The target is a NYN domain-containing protein, or possibly a single domain of it. Its binding site combines a β-strand bearing both hydrophobic and charged side chains with nearby loops and the C-terminal stretch of the chain.

Target sequence: MLAVPALPVLCIDGAARTSVESWSRRAGRLRMGAGGAGIMVRVERCAAGRLKDAYPVGAHDVEVVLETDQDTETASGLLRTLVRAVRAADPRCRRVVYAVAEGDQGAAERAASAGFRHVVDVDLADRQLSLLVHEPDWVTGTDADLDHVPGT

The starting design is a 64-residue minibinder that meets this site with its first strand and its helix: HRIVRPRYRFPAEDDRGRTYRATVYRYYDADTGELLGYVYEPDPDASREVKRELLRNVYRFFYN

Modelled complex:
């Protein structure tokens, strides 16, 4: 396998307070947001992280994780900000992935409000995940005719 | 010897907001880890339109 593109430094533009806790080629941790200690956020290349074996991961796919519980409005705003920052730093990124435990409806609703779509539930060896994915318009606007794909 | 992993369940909604699913099983050679194949099982109760959306979602996920 050829090298995974380095995780670019993100420029978080806006009013939200942001500090970088750690940052490497593969993953970073940020503290974002208003009020209290803020929200711990992890950003990671999917090909270098826990999702590398969950699906045919694109080299530029990025996972975002909100590591602290937050209300829907705050979480959705942070997710929208993260998506914009990732795409600005890496225009080749097709998928920004938010993977949550299957059945975590609150987490799924927060991602949906930020424009993520529930794409699939995946049964891994030790866990069941719902993958919520944000894709650019050019991905969703280019559909093929699938009426003739064999079933079963 | 074969192993069925991972298992995927794709959703789609009809025009009334009801959710239907398609299951994809992928199976591998236990010794080599080679992908040997997969099975696509859409909800038989889903309409033709919903089945088309389910299949589109499968294609989008694996091939785009």
């Amino acid at each position: 396998m050829l090298a995974v593109p380095a995780l670019p430094v993100l420029c978080i533009d806006g009013a939200a307070r942001t500090s970088v806790e750690s940052w490497s080629r593969r993953a970073g941790r940020l503290r974002m947001g208003a009020g209290g200690a803020g929200i711990m956020v992890r950003v990671e290349r999917c090909a270098a992280g826990r999702l590398k074996d969950a699906y045919p991961v694109g080299a530029h796919d990025v996972e975002v994780v909100l590591e602290t519980d937050q209300d829907t409005e705050t979480a959705s705003g942070l997710l929208r900000t993260l998506v914009r920052a990732v795409r600005a730093a890496d225009p080749r990124c097709r998928r920004v992935v938010y993977a949550v435990a299957e059945g975590d409806q609150g987490a799924a609703e927060r991602a949906a409000s930020a424009g993520f779509r529930h794409v699939v539930d995946v049964d891994l060896a030790d866990r069941q995940l719902s993958l919520l994915v944000h894709e650019p318009d050019w991905v969703t606007g280019t559909d093929a005719d699938l009426d003739h794909v064999p079933g079963t | 010897h074969r192993i069925v992993r991972p298992r995927y369940r794709f959703p789609a909604e009809d025009d009334r907001g009801r959710t239907y699913r398609a299951t994809v099983y992928r199976y591998y050679d236990a010794d080599t880890g080679e992908l040997l194949g997969y099975v696509y099982e859409p909800d038989p109760d889903a309409s033709r339109e919903v089945k088309r959306e389910l299949l589109r979602n499968v294609y989008r996920f694996f091939y785009n």

All structures and binding outcomes here come from computer prediction, not measurement. Each variant makes one or more replacements in the parent sequence, meaning the best binder so far.

## Variant 1: P6R

P6, in the binder's first strand, rests against target V122 and L124. Where P6R is made, predicted affinity climbs, and this becomes the parent sequence. The arginine lies against target D53 and hydrogen-bonds to its backbone, probably helping through a bond that proline cannot donate.

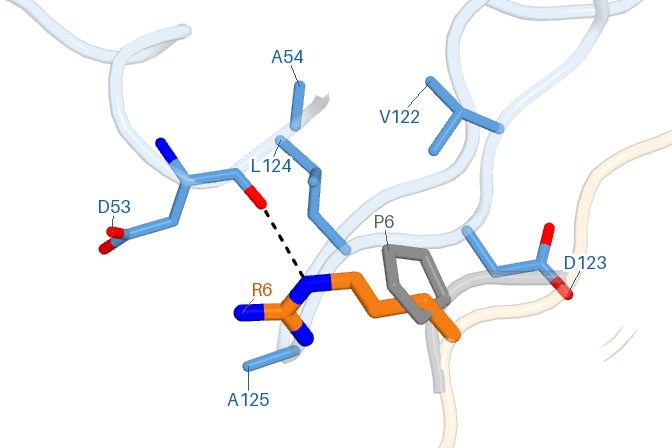
P6R near target D53, V122 and L124, with the old side chain gray, the new one orange and target residues blue. Each close-up shows one of several predicted models, with close polar atoms joined by dashes; a bond that most other predictions lack is treated as absent in the text.

## Variant 2: R9H, L55M, N57D

Binder R9 pairs backbone to backbone with target D121, while L55 and N57 graze target T152 and R117. In the prediction, these replacements seem to hurt binding and are dropped. H9 keeps the backbone bond, M55 brushes target V149, and D57 finds no stable partner. Losing a positive charge beside an acidic patch may be the cost.

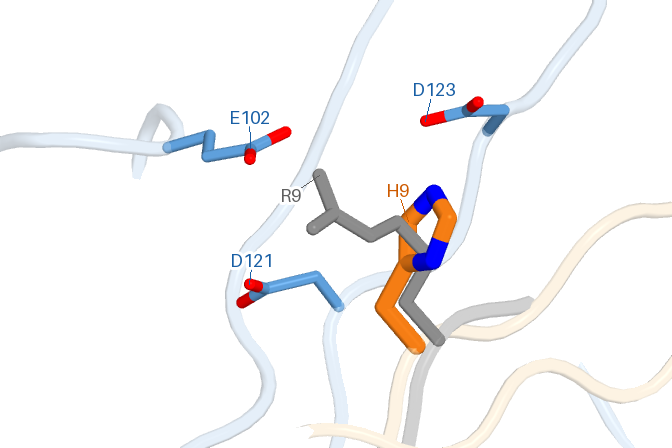
R9H beside target E102, D121 and D123.

## Variant 3: R56H, F61Y, N64W

Binder R56 skims target D143 and D147, F61 nestles among target Y55, V119, V120 and L131, and N64 leans on target R94. Relative to the parent sequence, this trio makes the predicted interaction far weaker. H56 reaches target L146 and W64 spans target R94 and R95, but Y61 loses target L131. Its hydroxyl may suit this hydrophobic patch poorly, though the other changes could share the blame.

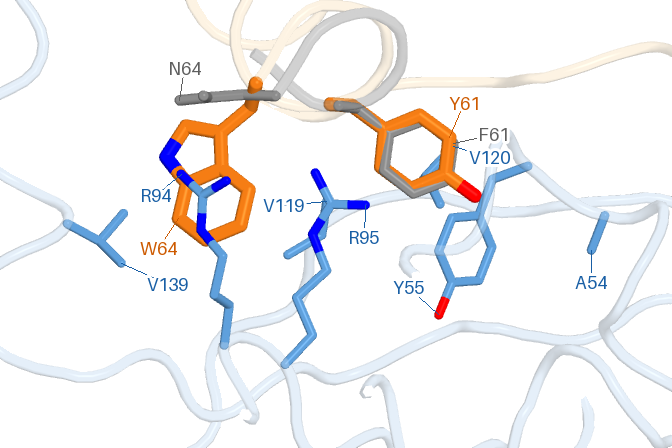
F61Y and N64W with target Y55, R94, R95, V119 and V120.

## Variant 4: L36I, R52K, F61L

Binder L36 and R52 have no lasting target contacts, while F61 occupies that hydrophobic patch. The predicted consequence is strengthened binding, and all three replacements carry forward. L61 retains target Y55, V120 and a backbone bond to R95, I36 and K52 stay unengaged, and binder Y8 gains target Y55. A smaller residue at 61 may let the strand settle differently, but other contacts disappear and the cause is uncertain.

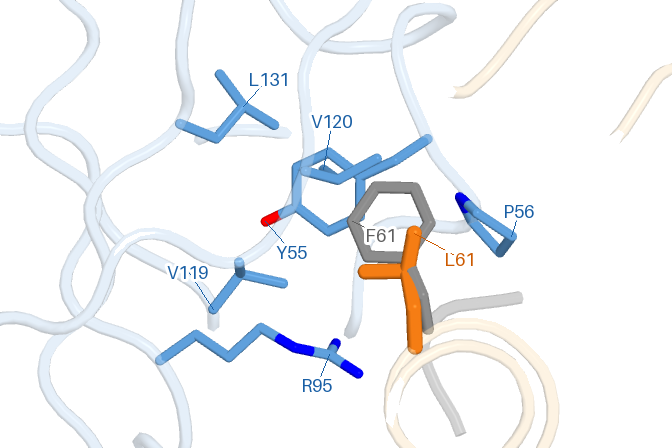
F61L among target Y55, V119, V120 and L131.

## Variant 5: F10Y, R60L, F62W

Binder F10 covers target V120, F62 meets target P56, and R60 makes backbone hydrogen bonds with target R94 and R95. In models of the complex, this variant binds far less favorably than the parent sequence. No reliable placement emerges, so it is only a guess that the larger rings crowd the interface.

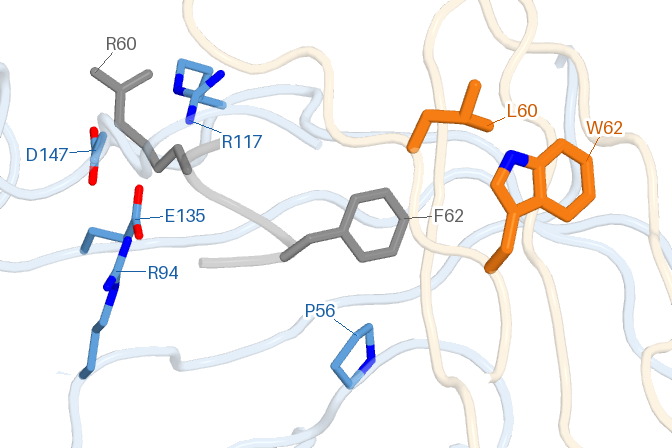
R60L and F62W overlaid on the parent's pose, near target P56, R94, R117 and E135.

## Variant 6: R9M, R21H, R60Y

Binder R9 forms salt bridges with target E102 and D123, R21 forms one with target D121, and R60 bonds to target R94 and R95. Predicted binding under these replacements is severely impaired. The binder shifts, and Y60 settles against target R95, V119 and E135. M9 and H21 lose the salt bridges, suggesting that the acidic patch needs positive partners.

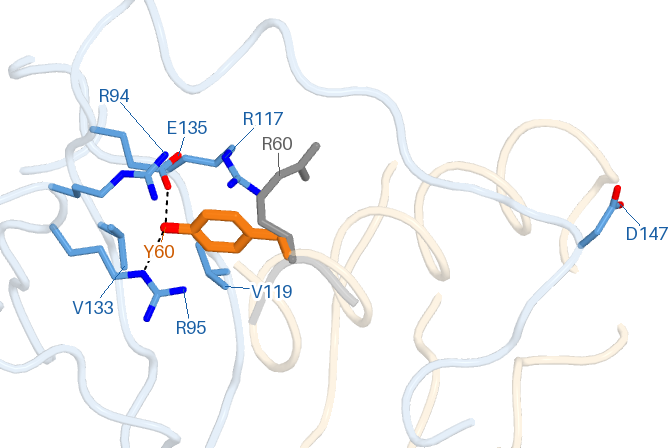
R60Y with target R95, V119 and E135.

## Variant 7: N57Q, R60K, N64D

Binder N57 grazes target R117, while R60 and N64 both hydrogen-bond to target R94. Where these replacements are made, predicted affinity is preserved, and the parent sequence stays. Q57 hydrogen-bonds to target R117, and K60 and D64 form salt bridges with target E135 and R94. These gains may simply offset the lost hydrogen bonds.

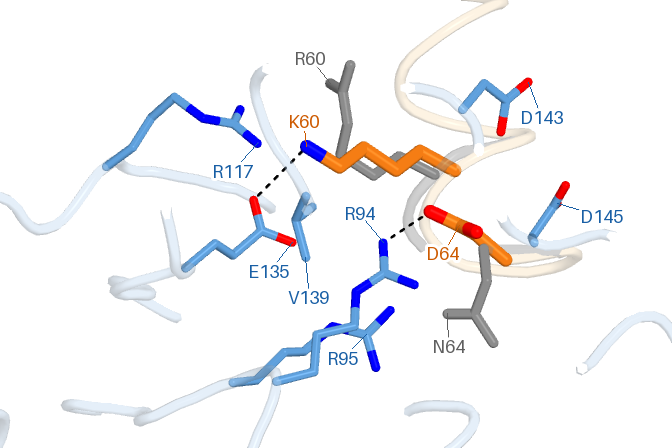
R60K and N64D near target R94, R117 and E135.

## Variant 8: R9V, L61K, N64Y

Binder R9 engages the acidic patch, L61 sits against target Y55 and V120, and N64 contacts target R94. This combination seems to hurt modelled binding badly. The complex is too uncertain to read, but removing a charge from the acidic patch while adding one to the hydrophobic patch is plausibly a double mismatch.

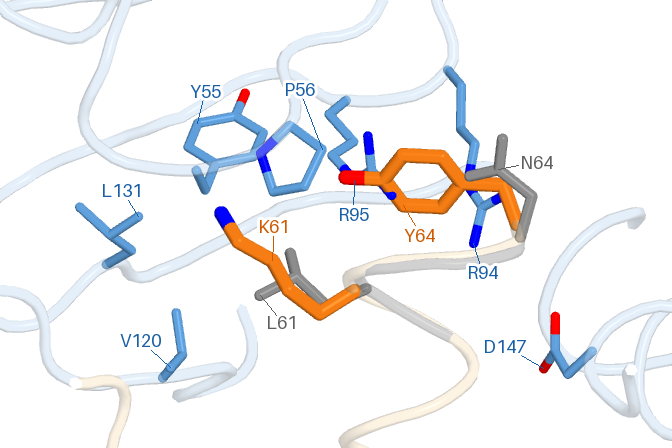
L61K and N64Y superimposed on the parent's pose, with target Y55, R94 and V120.

## Variant 9: E49R

E49, in the binder's helix, has no consistent target partner. Relative to the parent sequence, E49R makes the predicted interaction neither stronger nor weaker, and it is not kept. The arginine also finds no partner, which probably explains why reversing the charge matters so little.

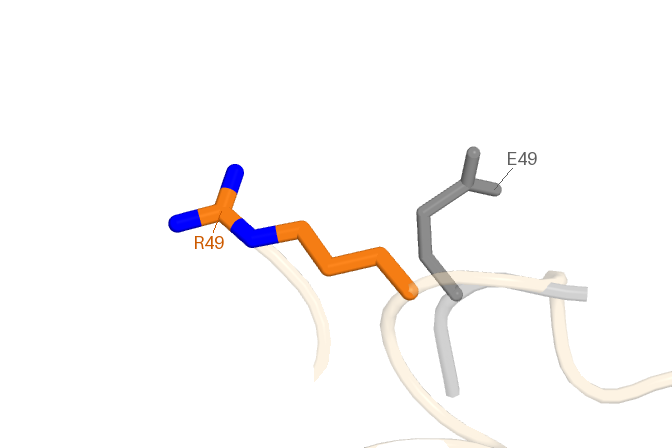
E49R, with no target residue close enough to draw.

## Variant 10: F10I, Y59R, L61R

Binder F10 and L61 both touch target V120, L61 also meets target Y55, and Y59 brushes target V149. The computed consequence is greatly weakened binding, with no trustworthy arrangement of the two chains. As in variant 8, a charge at binder position 61 is a suspect, though neither variant isolates it.

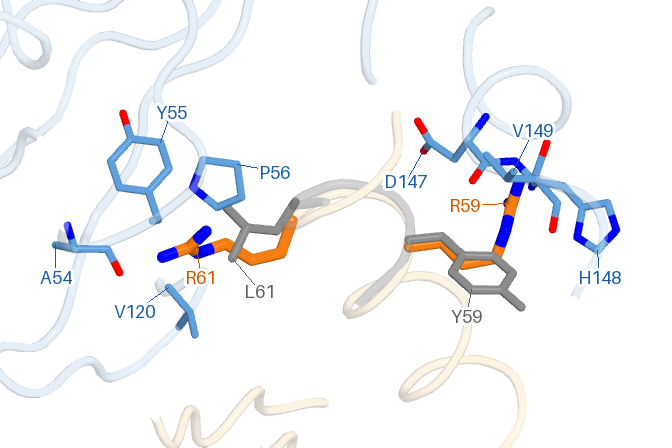
Y59R and L61R overlaid on the parent's pose, near target Y55, V120 and V149.

## Variant 11: R6A, Y8M, Y63I

Binder R6 bonds to target D53, Y8 lies across target Y55, V120 and V122, and Y63 skims target V149. In the modelled complex, this variant binds less favorably than the parent sequence. A6 loses the hydrogen bond, M8 loses target V122, and I63 only grazes target R94 and R95. Thinner contact along the strand is a likely cause.

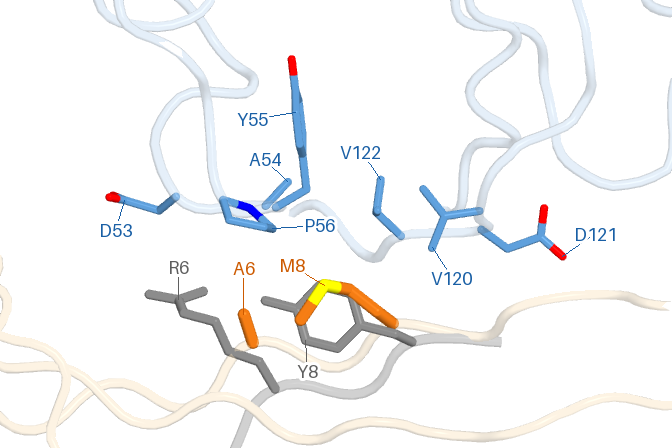
R6A and Y8M with target D53, Y55, V120 and V122.

## Variant 12: E49R, E53K, N57D

Binder E49 and E53 make no persistent target contact, and N57 lightly touches target R117. Predicted binding under these replacements is improved, giving a new parent sequence. R49, K53 and the existing K52 gather around target L146, while D57 forms a salt bridge with target R117. A more positive helix may suit the target's acidic tail. E49R alone was neutral, so the gain appears to need at least one of its companions.

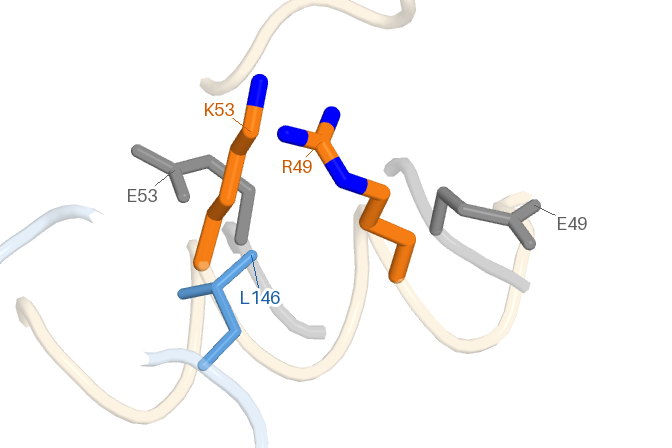
E49R and E53K beside target L146.

## Variant 13: L55Y

Binder L55 loosely borders the target's tail, from V149 to T152. With L55Y, expected affinity holds level, and the parent sequence is unchanged. The tyrosine rests on target G151 and T152, but a potentially mobile chain end may offer little reward.

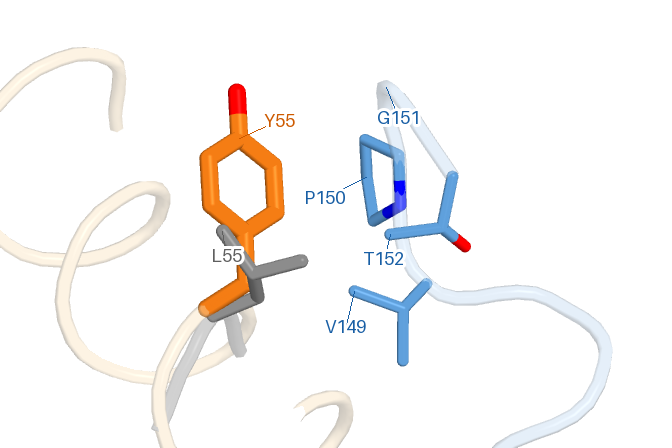
L55Y alongside target V149, P150, G151 and T152.

## Variant 14: R6N, F10M, D57G

Binder R6 bonds to target D53, F10 covers target V120, and D57 pairs with target R117. Together, these replacements seem to hurt predicted binding severely. There is no dependable structure to explain why, although losing an aromatic ring and putting flexible glycine in the helix could both contribute.

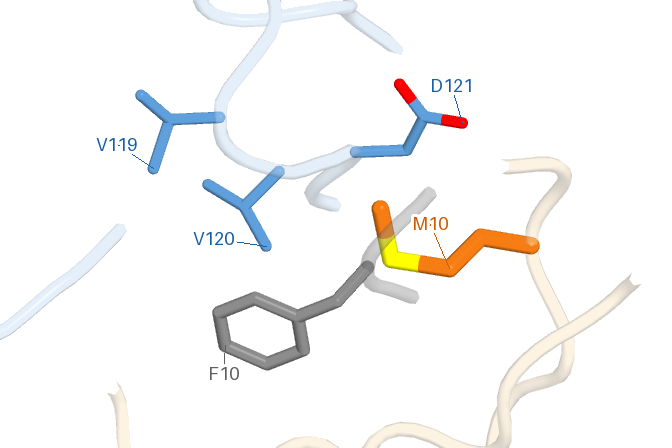
F10M placed on the parent's pose, beside target V119, V120 and D121.

## Variant 15: R6H, R7A, D57Y

Binder R6 contacts target D53, while R7 and D57 form salt bridges with target D123 and R117. Compared with the parent sequence, the predicted interaction is no stronger or weaker, so nothing carries forward. H6 meets target L124, A7 pairs with the backbone of target D123, and Y57 leans on target R117. Both salt bridges appear dispensable when other contacts compensate.

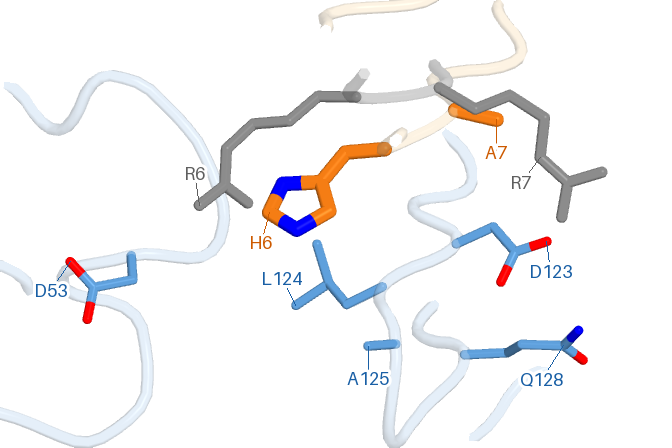
R6H and R7A near target D53, D123 and L124.

## Variant 16: N64Q

N64, the binder's last residue, rests against target R94. The predicted consequence of N64Q is preserved binding, and the parent sequence remains. Q64 touches that arginine only faintly while contacts appear elsewhere, suggesting that this terminal contact carries little weight.

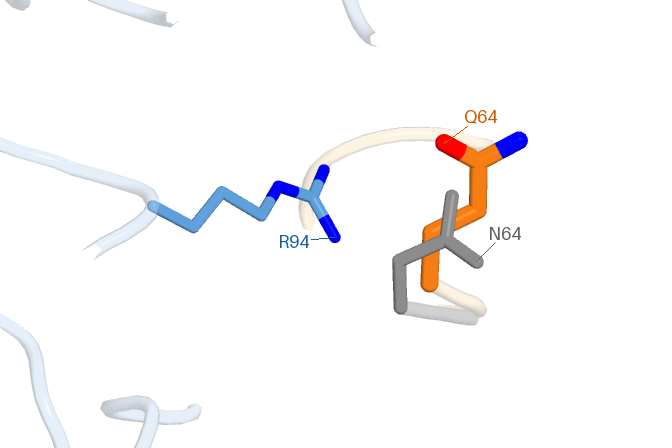
N64Q beside target R94.

## Variant 17: R9W, R56K, D57L

Binder R9 pairs with target E102 and D121, R56 contacts target D143 and V149, and D57 bridges to target R117. In the computed complex, this variant binds far less favorably than the parent sequence. Its position is unresolved, but the result again fits a need for arginine at the acidic patch.

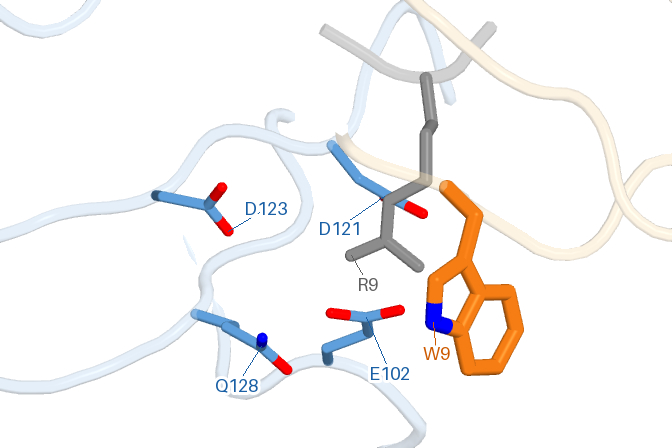
R9W overlaid on the parent's pose, among target E102, D121 and D123.

## Variant 18: D57P

D57 sits in the binder's helix, paired with target R117. Modelled binding under D57P is sharply impaired. Proline touches target V119, the salt bridge disappears, and binder R49 and K52 release target L146. Since variant 15 tolerates losing that bridge, the likelier problem is helix distortion: proline lacks the amide hydrogen that helical bonding requires.

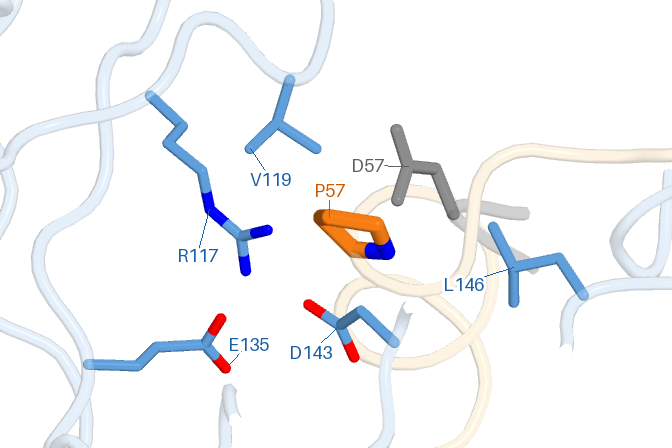
D57P with target R117, V119 and L146.

## Variant 19: P11I, R49L, Y59W

Binder P11, R49 and Y59 touch target H118, L146 and P150, respectively. Where these replacements are made, predicted affinity is about the same, and they are not adopted. I11 and W59 keep their partners, and I11 adds a backbone hydrogen bond to target V119. That gain may be cancelled as L49 loosens its contact and binder Y8 and L61 lose target V120.

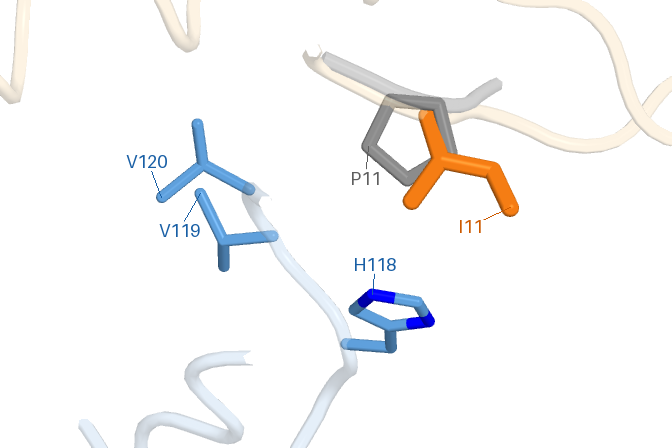
P11I beside target H118, V119 and V120.

## What this target wants

The best design is variant 12, which carries P6R, L36I, E49R, R52K, E53K, N57D and F61L. It is predicted to bind far better than the start, with a confidently modelled interface.

Final sequence: HRIVRRRYRFPAEDDRGRTYRATVYRYYDADTGELIGYVYEPDPDASRRVKKKLLRDVYRLFYN

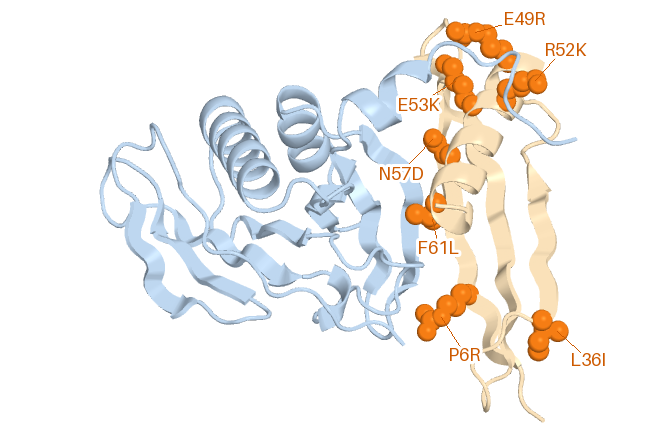
The final complex, with the target pale blue, the binder pale orange and side chains that differ from the start as orange spheres.

Along the binder's strand, the predictions favor arginine at 9, facing target E102, D121 and D123, flanked by aromatic Y8 and F10 over target V120. Every variant replacing binder residue 8, 9 or 10 fares worse, though always with other changes present. Arginine at 6, reaching target D53, is favored over proline.

On the helix, they favor a nonpolar residue such as leucine at 61, against target Y55 and V120, with binder F62 on target P56. Long, positive side chains at 49, 52 and 53 suit the surroundings of target L146, and arginines at 56 and 60 reach target D143. Aspartate at 57 complements target R117, although alternatives are tolerated there, as they are at binder positions 49, 55 and 64.

The predictions argue against proline at binder position 57 and, less directly, against charged or hydroxyl-bearing side chains at 61 or giving up the positive charge at 9.